The target is a MazG-like nucleotide pyrophosphohydrolase family protein.

Target sequence: MSVRPPQFQDRHVSSGLNVLEYELMAERADALGRHGTKVEKALEQLRGRAEQGCSPAEREELLDLAADAVWAFFIQREICGLRDQRDIVRRYAIPKEVLARVGIVRRTGS

Starting nanobody, numbered sequentially along the chain: EVQLVESGGRLVRTGGSLRLSCAASGLTFSSVRMSWFRQAPGKEREVVADINSSGGYTWHADFVKGRFTISRDNAKNTVYLQMNSLKPEDTAVYYCARDPGGGPGAFTHWGQGTQVTVSS

All structures and outcomes described here are computed predictions, plausible but untested by experiment.

The first step makes the edit Asp50Thr in the binder's CDR2, where the aspartate lies against target Arg91 and forms a salt bridge with it. Predicted affinity is far lower than for the starting design, which remains the current lead. The variant has no reliable binding pose. Threonine cannot replace the negative charge, so the lost ion pair is the likely cause.

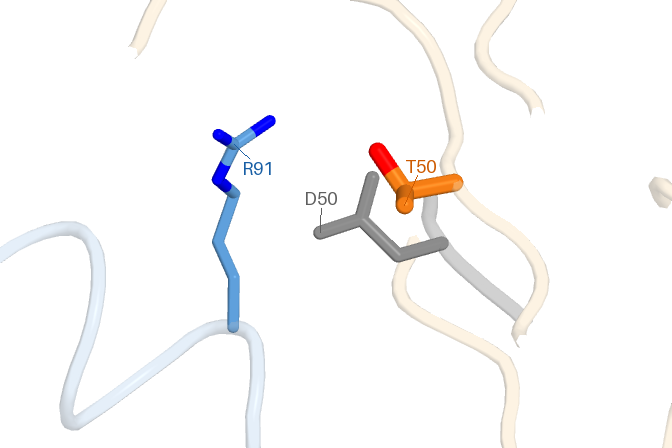
Asp50Thr beside target Arg91, with the old side chain in gray, the new one in orange and the target in blue. Throughout, dashed lines are the polar contacts of just the one model drawn; the text counts only contacts that most of the models share.

The second step combines Arg33Ile in CDR1 with Gly101Gln in CDR3. Binder Arg33 pairs with target Glu40, rests on Tyr92 and hydrogen-bonds to the backbone of Arg91, while the backbone of binder Gly101 bonds to target Arg77. The variant scores far below the current lead and cannot be placed with confidence. Either the loss of arginine's polar contacts or the added bulk at position 101 could be responsible.

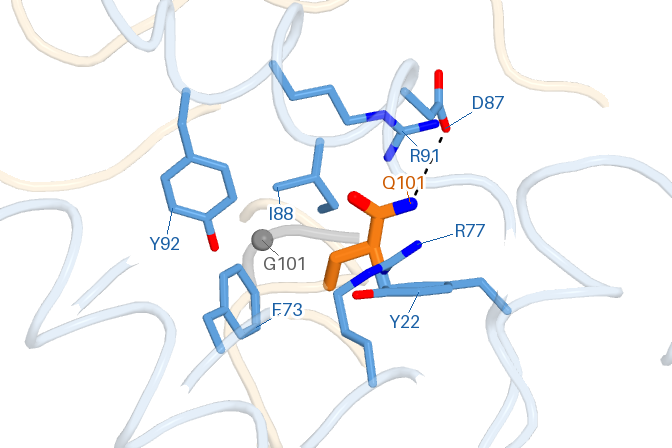
Gly101Gln among target Tyr22, Phe73, Arg77, Asp87, Ile88, Arg91 and Tyr92.

Next come Ser53His and Trp59Asp, both in CDR2. The serine only grazes target Glu40, and the tryptophan lies across target Arg90 and Arg91. Together the edits are predicted to be neutral, and neither is kept. In a shifted pose, the histidine meets target Thr37, Glu40 and Lys41, hydrogen-bonding to Glu40, and the aspartate forms a salt bridge with Arg90. These gains may offset the loss of the large aromatic ring.

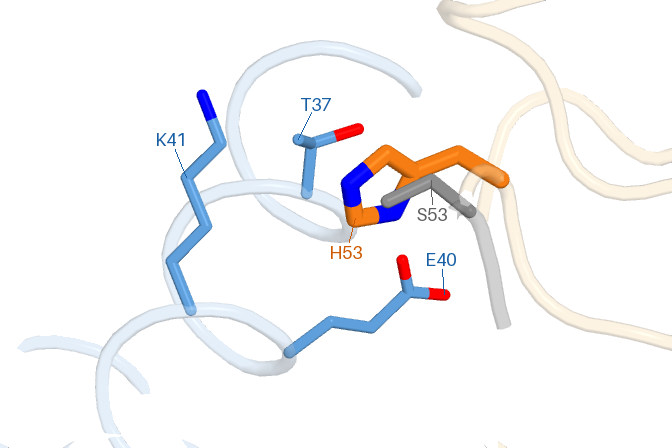
Ser53His with target Thr37, Glu40 and Lys41.

The fourth step pairs Ser53Gly with Tyr57Asn in the same loop. Whereas the serine has little contact, the tyrosine rests on target Glu44 and Arg47 and hydrogen-bonds to the latter. Predicted affinity is about the same, so the current lead stands. The asparagine bonds to the backbone of target Arg91, and the glycine still skims Glu40. The tyrosine's contacts appear to be replaceable.

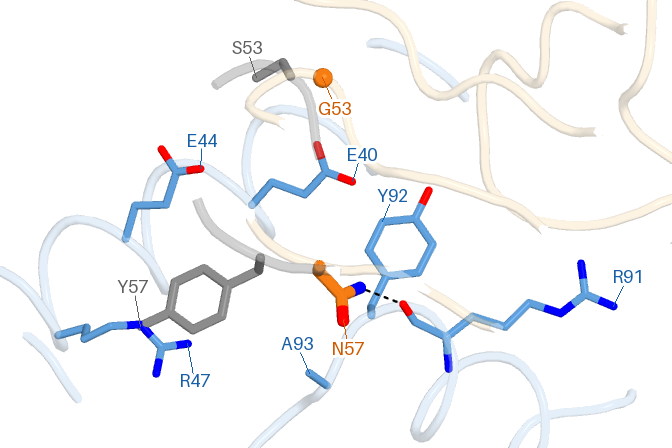
Tyr57Asn and Ser53Gly with target Glu40, Glu44, Arg47, Arg91, Tyr92 and Ala93.

Gly103Leu adds a side chain to a CDR3 glycine that only brushes target Arg91. The modelled interaction gets stronger, and this variant becomes the current lead. The pose shifts, with the leucine settling against target Arg28, Ala29 and Leu82. Binder Asp99 gains packing and a hydrogen bond with target Tyr92, although some packing by binder Arg45, Tyr57 and Trp59 is lost. The benefit probably comes from covering a largely nonpolar patch that glycine cannot reach.

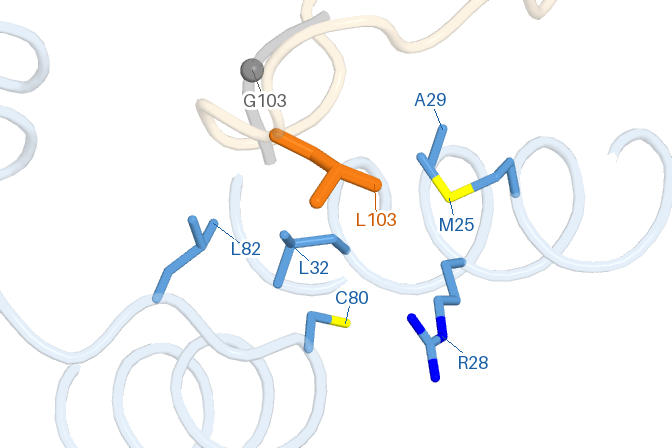
Gly103Leu with target Met25, Arg28, Ala29, Leu32, Cys80 and Leu82, the old binder superimposed on the new pose.

The sixth step, Gly102Asn, changes the neighboring glycine, which lies in light contact with target Arg77, Leu82, Ile88 and Arg91. The edit is computed to be highly unfavorable and is dropped. No dependable pose emerges. There may be no room for a side chain here, or the loop may need a backbone conformation that glycine adopts most easily.

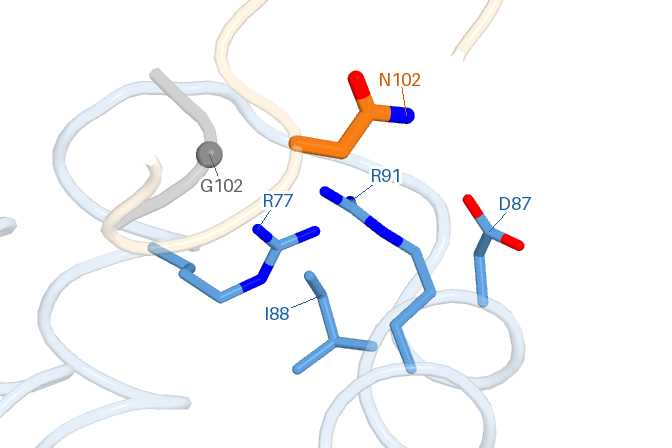
Gly102Asn near target Arg77, Asp87, Ile88 and Arg91.

Arg33Leu alters the CDR1 arginine alone. In the current lead, it bonds to the backbone of target Arg91 and leans on Tyr92. Predicted affinity is much lower, and the binder's placement becomes uncertain. Leucine, like the earlier isoleucine, offers nonpolar surface but no charge or side-chain hydrogen bonds, which suggests that this position needs arginine's long reach and polar tip.

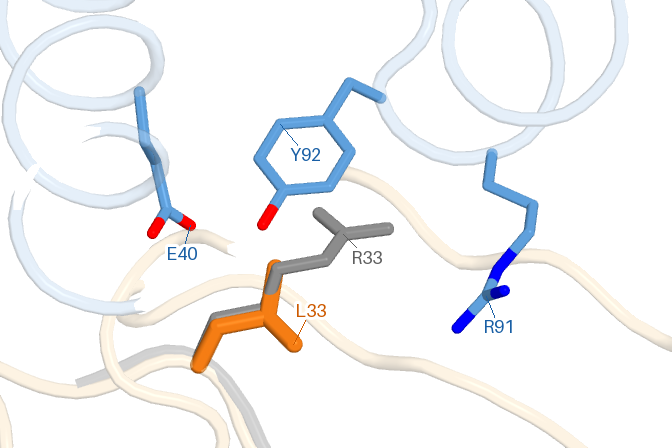
Arg33Leu, overlaid on the earlier design's pose, with target Glu40, Arg91 and Tyr92.

The eighth step is Gly101Asn, at the CDR3 residue whose backbone bonds to target Arg77. It scores far below the current lead, with no trustworthy model of the complex. As with glutamine at this position, a plausible reading is that the side chain crowds the site or distorts the loop, preventing a close approach by the backbone.

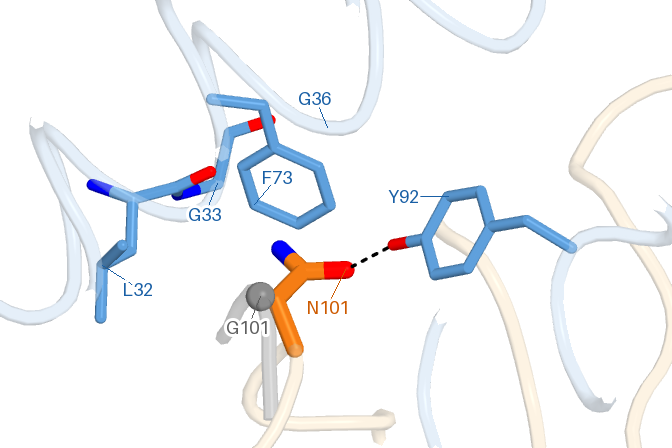
Gly101Asn with target Leu32, Gly33, Gly36, Phe73 and Tyr92.

Trp59Asp now appears by itself, replacing a CDR2 ring that rests on target Arg91. The modelled interaction gets weaker, and the tryptophan stays. The aspartate again pairs with target Arg90, but Arg91 loses its packing against both position 59 and binder Val47. An added salt bridge apparently does not repay that loss. The neutral result in the third step involved a second edit and a different lead, either of which could explain the difference.

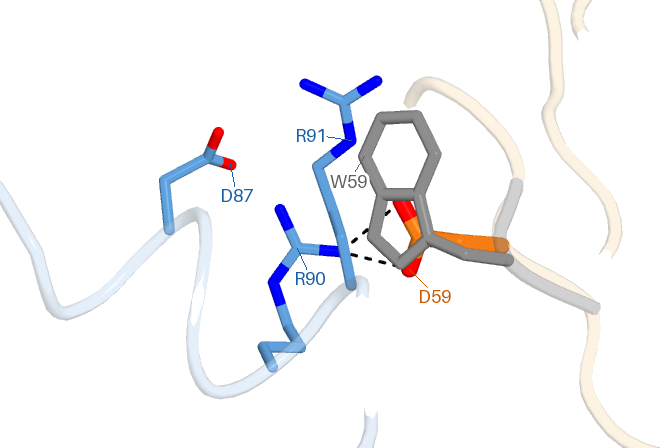
Trp59Asp beside target Asp87, Arg90 and Arg91.

The tenth step joins Asn52His in CDR2 to Thr108Phe in CDR3. The asparagine sits against target Glu40, and the threonine lightly touches target Ala29 and Asp30. The pair is predicted to be deleterious and is set aside. The histidine keeps the Glu40 contact, while the phenylalanine reaches target Met25 and Ala26. These contacts do not explain the decline, and neither edit can be singled out.

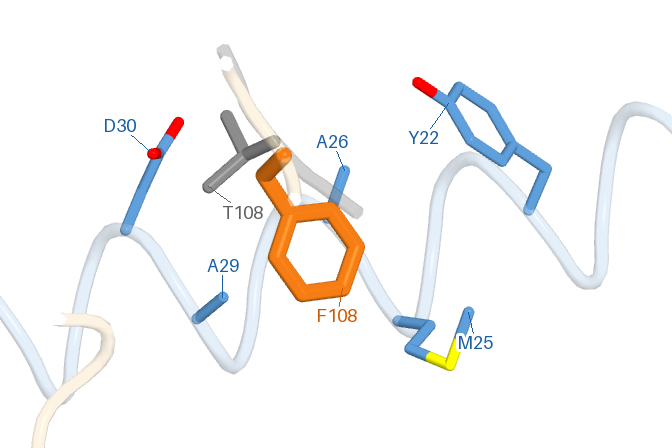
Thr108Phe with target Tyr22, Met25, Ala26, Ala29 and Asp30.

Asp50Tyr and His109Lys follow. The aspartate forms its salt bridge with target Arg91, whereas the CDR3 histidine has no consistent target contact. Predicted affinity is far lower than for the current lead, and no convincing pose is found. Although the lysine may contribute, the result agrees with Asp50Thr in pointing to a need for negative charge at position 50.

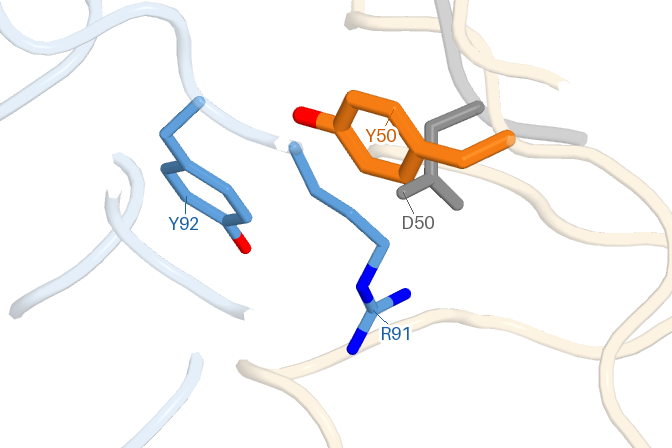
Asp50Tyr beside target Arg91 and Tyr92.

The twelfth step, Leu103Trp, enlarges the CDR3 residue that covers target Arg28, Ala29 and Leu82. It scores about level with the current lead, so leucine is retained. The pose adjusts, and the tryptophan keeps those partners while adding target Leu32 and Cys80. This patch seems to reward a hydrophobic side chain, with no further return on size beyond leucine.

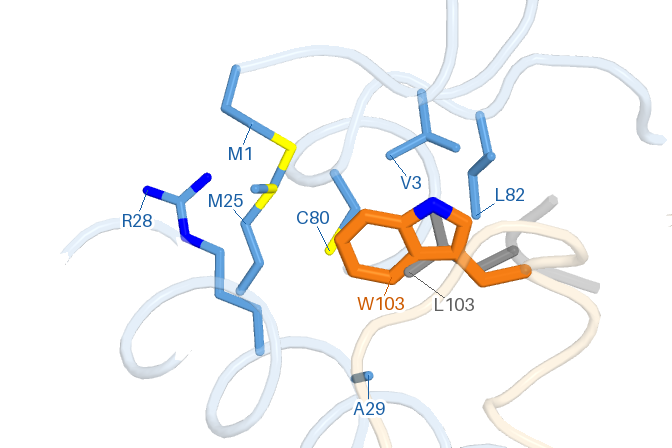
Leu103Trp with target Met1, Val3, Met25, Arg28, Ala29, Cys80 and Leu82.

Phe107Tyr adds a hydroxyl to a CDR3 ring that lies against target Tyr22. The edit is computed to be unfavorable and is not kept. In an altered pose, the new tyrosine hydrogen-bonds to target Arg91 instead, and binder Ser53 loses a backbone bond to target Glu40. Because a hydroxyl is costly to bury without a partner, it may draw the ring away from a site better suited to phenylalanine.

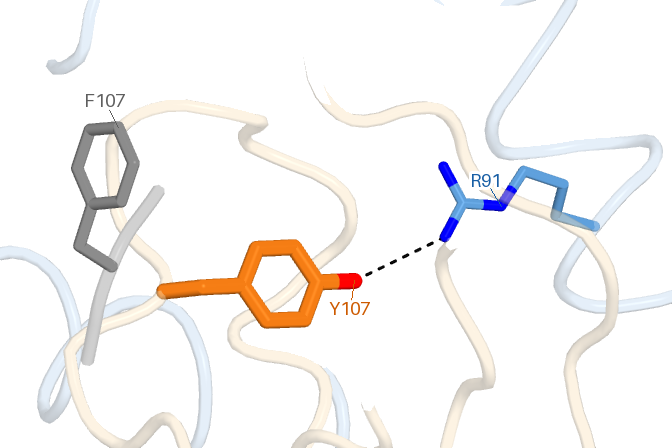
Phe107Tyr and target Arg91, with the old binder superimposed on the new pose.

The fourteenth step makes two CDR3 edits, Pro100Leu and Ala106Val. The proline skims target Ala29, Leu32 and Gly33, and the alanine just reaches Ala29. Predicted affinity is higher, and both edits enter the current lead. The leucine has the same light contacts as the proline, and the valine has no persistent partner on the target. The contacts therefore leave the gain unexplained, and it cannot be assigned to either edit.

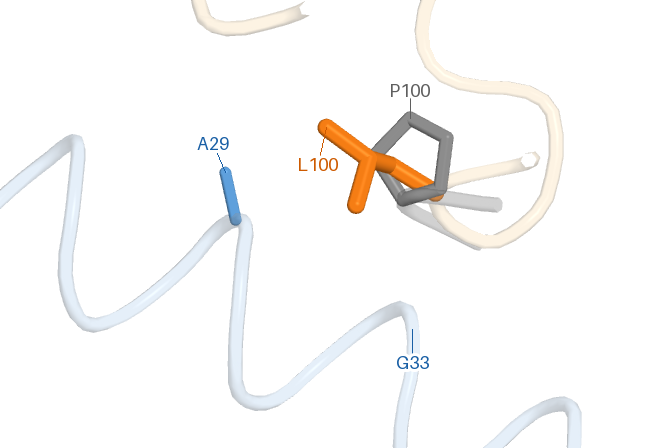
Pro100Leu beside target Ala29 and Gly33.

Arg33Leu is then combined with Trp59Glu. Both original residues engage target Arg91, the arginine by bonding to its backbone and the tryptophan by packing, and the arginine also touches target Tyr92. The variant scores far below the current lead and lacks a credible pose. Arg33Leu alone had a similar effect, so this step says little about the glutamate.

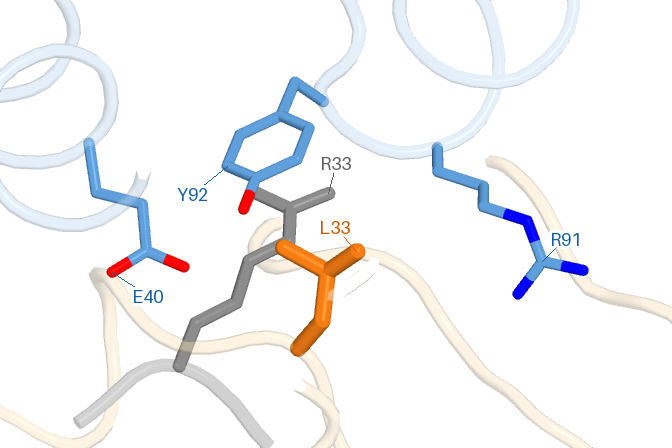
Arg33Leu with target Glu40, Arg91 and Tyr92.

The sixteenth step, Leu100Ser, puts a small polar residue where leucine brushes target Ala29, Leu32 and Gly33. The modelled interaction gets much weaker, and leucine stays. The serine sits against Ala29, but the pose moves, and binder Asn52 and Ser54 both lose their hydrogen bonds to target Glu44. A nonpolar residue such as proline or leucine may help seat CDR3 in a way that also keeps CDR2 aligned.

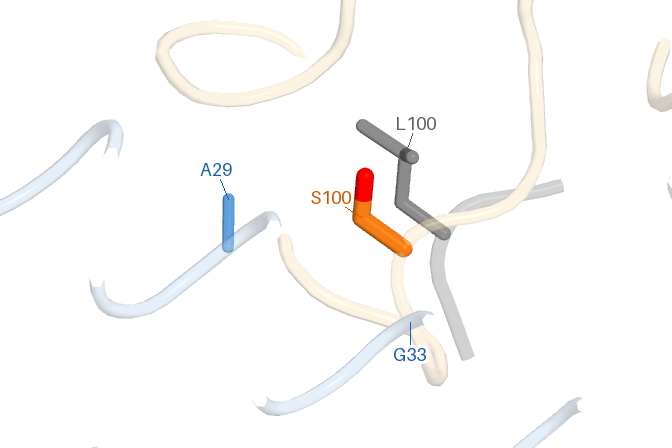
Leu100Ser beside target Ala29 and Gly33.

Asn52Ser shortens a CDR2 side chain that now hydrogen-bonds to target Glu44. The edit is predicted to be beneficial and joins the current lead. The serine gives up that bond and rests against target Glu40. A smaller polar residue may fit more comfortably against this helix, a reading consistent with the earlier decline of the pair containing the bulkier histidine.

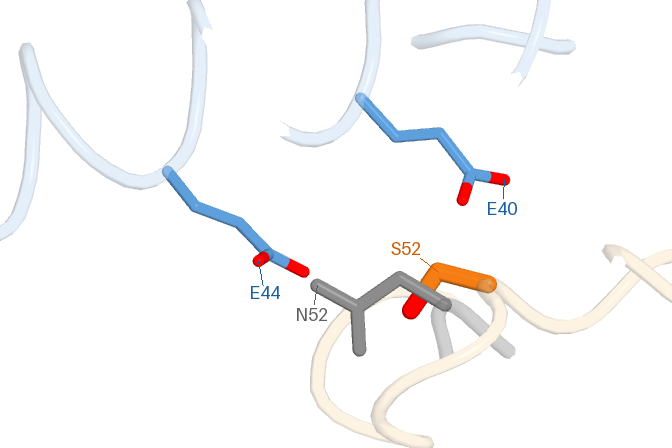
Asn52Ser with target Glu40 and Glu44.

The eighteenth step is Asp99Asn in CDR3, where the aspartate forms a salt bridge with target Arg91 and a hydrogen bond with Tyr92. Predicted affinity is far lower than for the current lead. The asparagine keeps only faint contact with either partner. Since the two side chains are nearly identical in size, the charged carboxylate is very likely what matters.

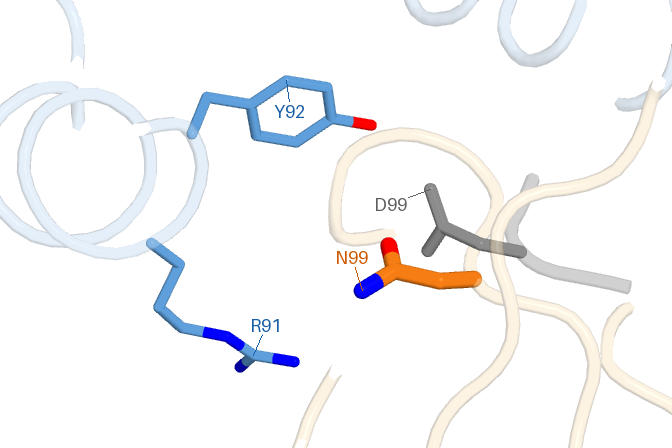
Asp99Asn beside target Arg91 and Tyr92.

Tyr57Trp enlarges a CDR2 ring that by now only grazes target Arg47. The edit is predicted to be neutral and is not adopted. The tryptophan lies more fully against that arginine, but, as the earlier asparagine variant also suggests, contacts from this position seem to count for little.

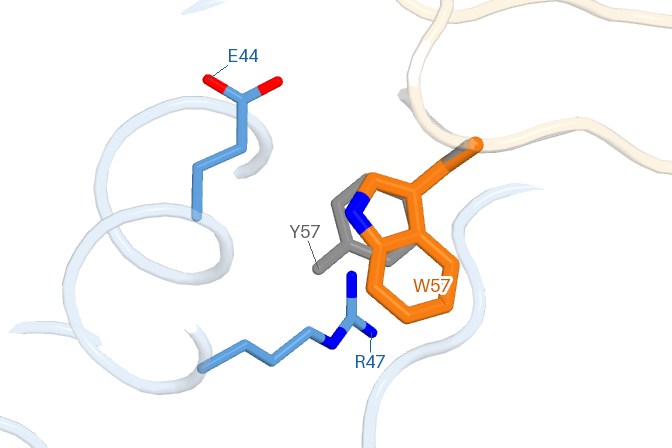
Tyr57Trp with target Glu44 and Arg47.

The best design of the series carries Asn52Ser, Pro100Leu, Gly103Leu and Ala106Val. Its predicted affinity is far higher than that of the starting nanobody, and its interface is modelled with confidence.

Final sequence: EVQLVESGGRLVRTGGSLRLSCAASGLTFSSVRMSWFRQAPGKEREVVADISSSGGYTWHADFVKGRFTISRDNAKNTVYLQMNSLKPEDTAVYYCARDLGGLPGVFTHWGQGTQVTVSS

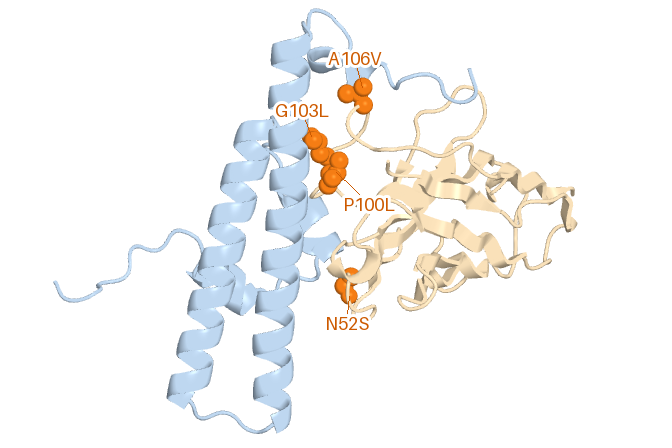
The whole final complex, with the target in pale blue, the binder in pale orange and the side chains that differ from the start as orange spheres.

The predictions favor a binder organized around target Arg91 and Tyr92. Binder Asp50 and Asp99 supply negative charges for that arginine, and binder Trp59 and Val47 pack against it. Binder Arg33 provides a long, positively charged side chain that links target Glu40, Tyr92 and the Arg91 backbone. Glycine is preferred at binder positions 101 and 102, where the loop passes target Arg77.

On the target surface around Ala29 and Leu82, the predictions favor nonpolar side chains: leucine or tryptophan at binder position 103, phenylalanine at 107, and leucine at 100, accompanied by valine at 106. Opposite target Glu40 and Glu44, they favor a small polar serine at binder position 52, while positions 53 and 57 appear tolerant of change.

The edits to avoid are those that remove the charge at binder positions 33, 50 or 99, add side chains at 101 or 102, or place a small polar residue at 100. Trading aromatic packing at 59 or 107 for a salt bridge or hydrogen bond, with no other change, is also expected to weaken binding.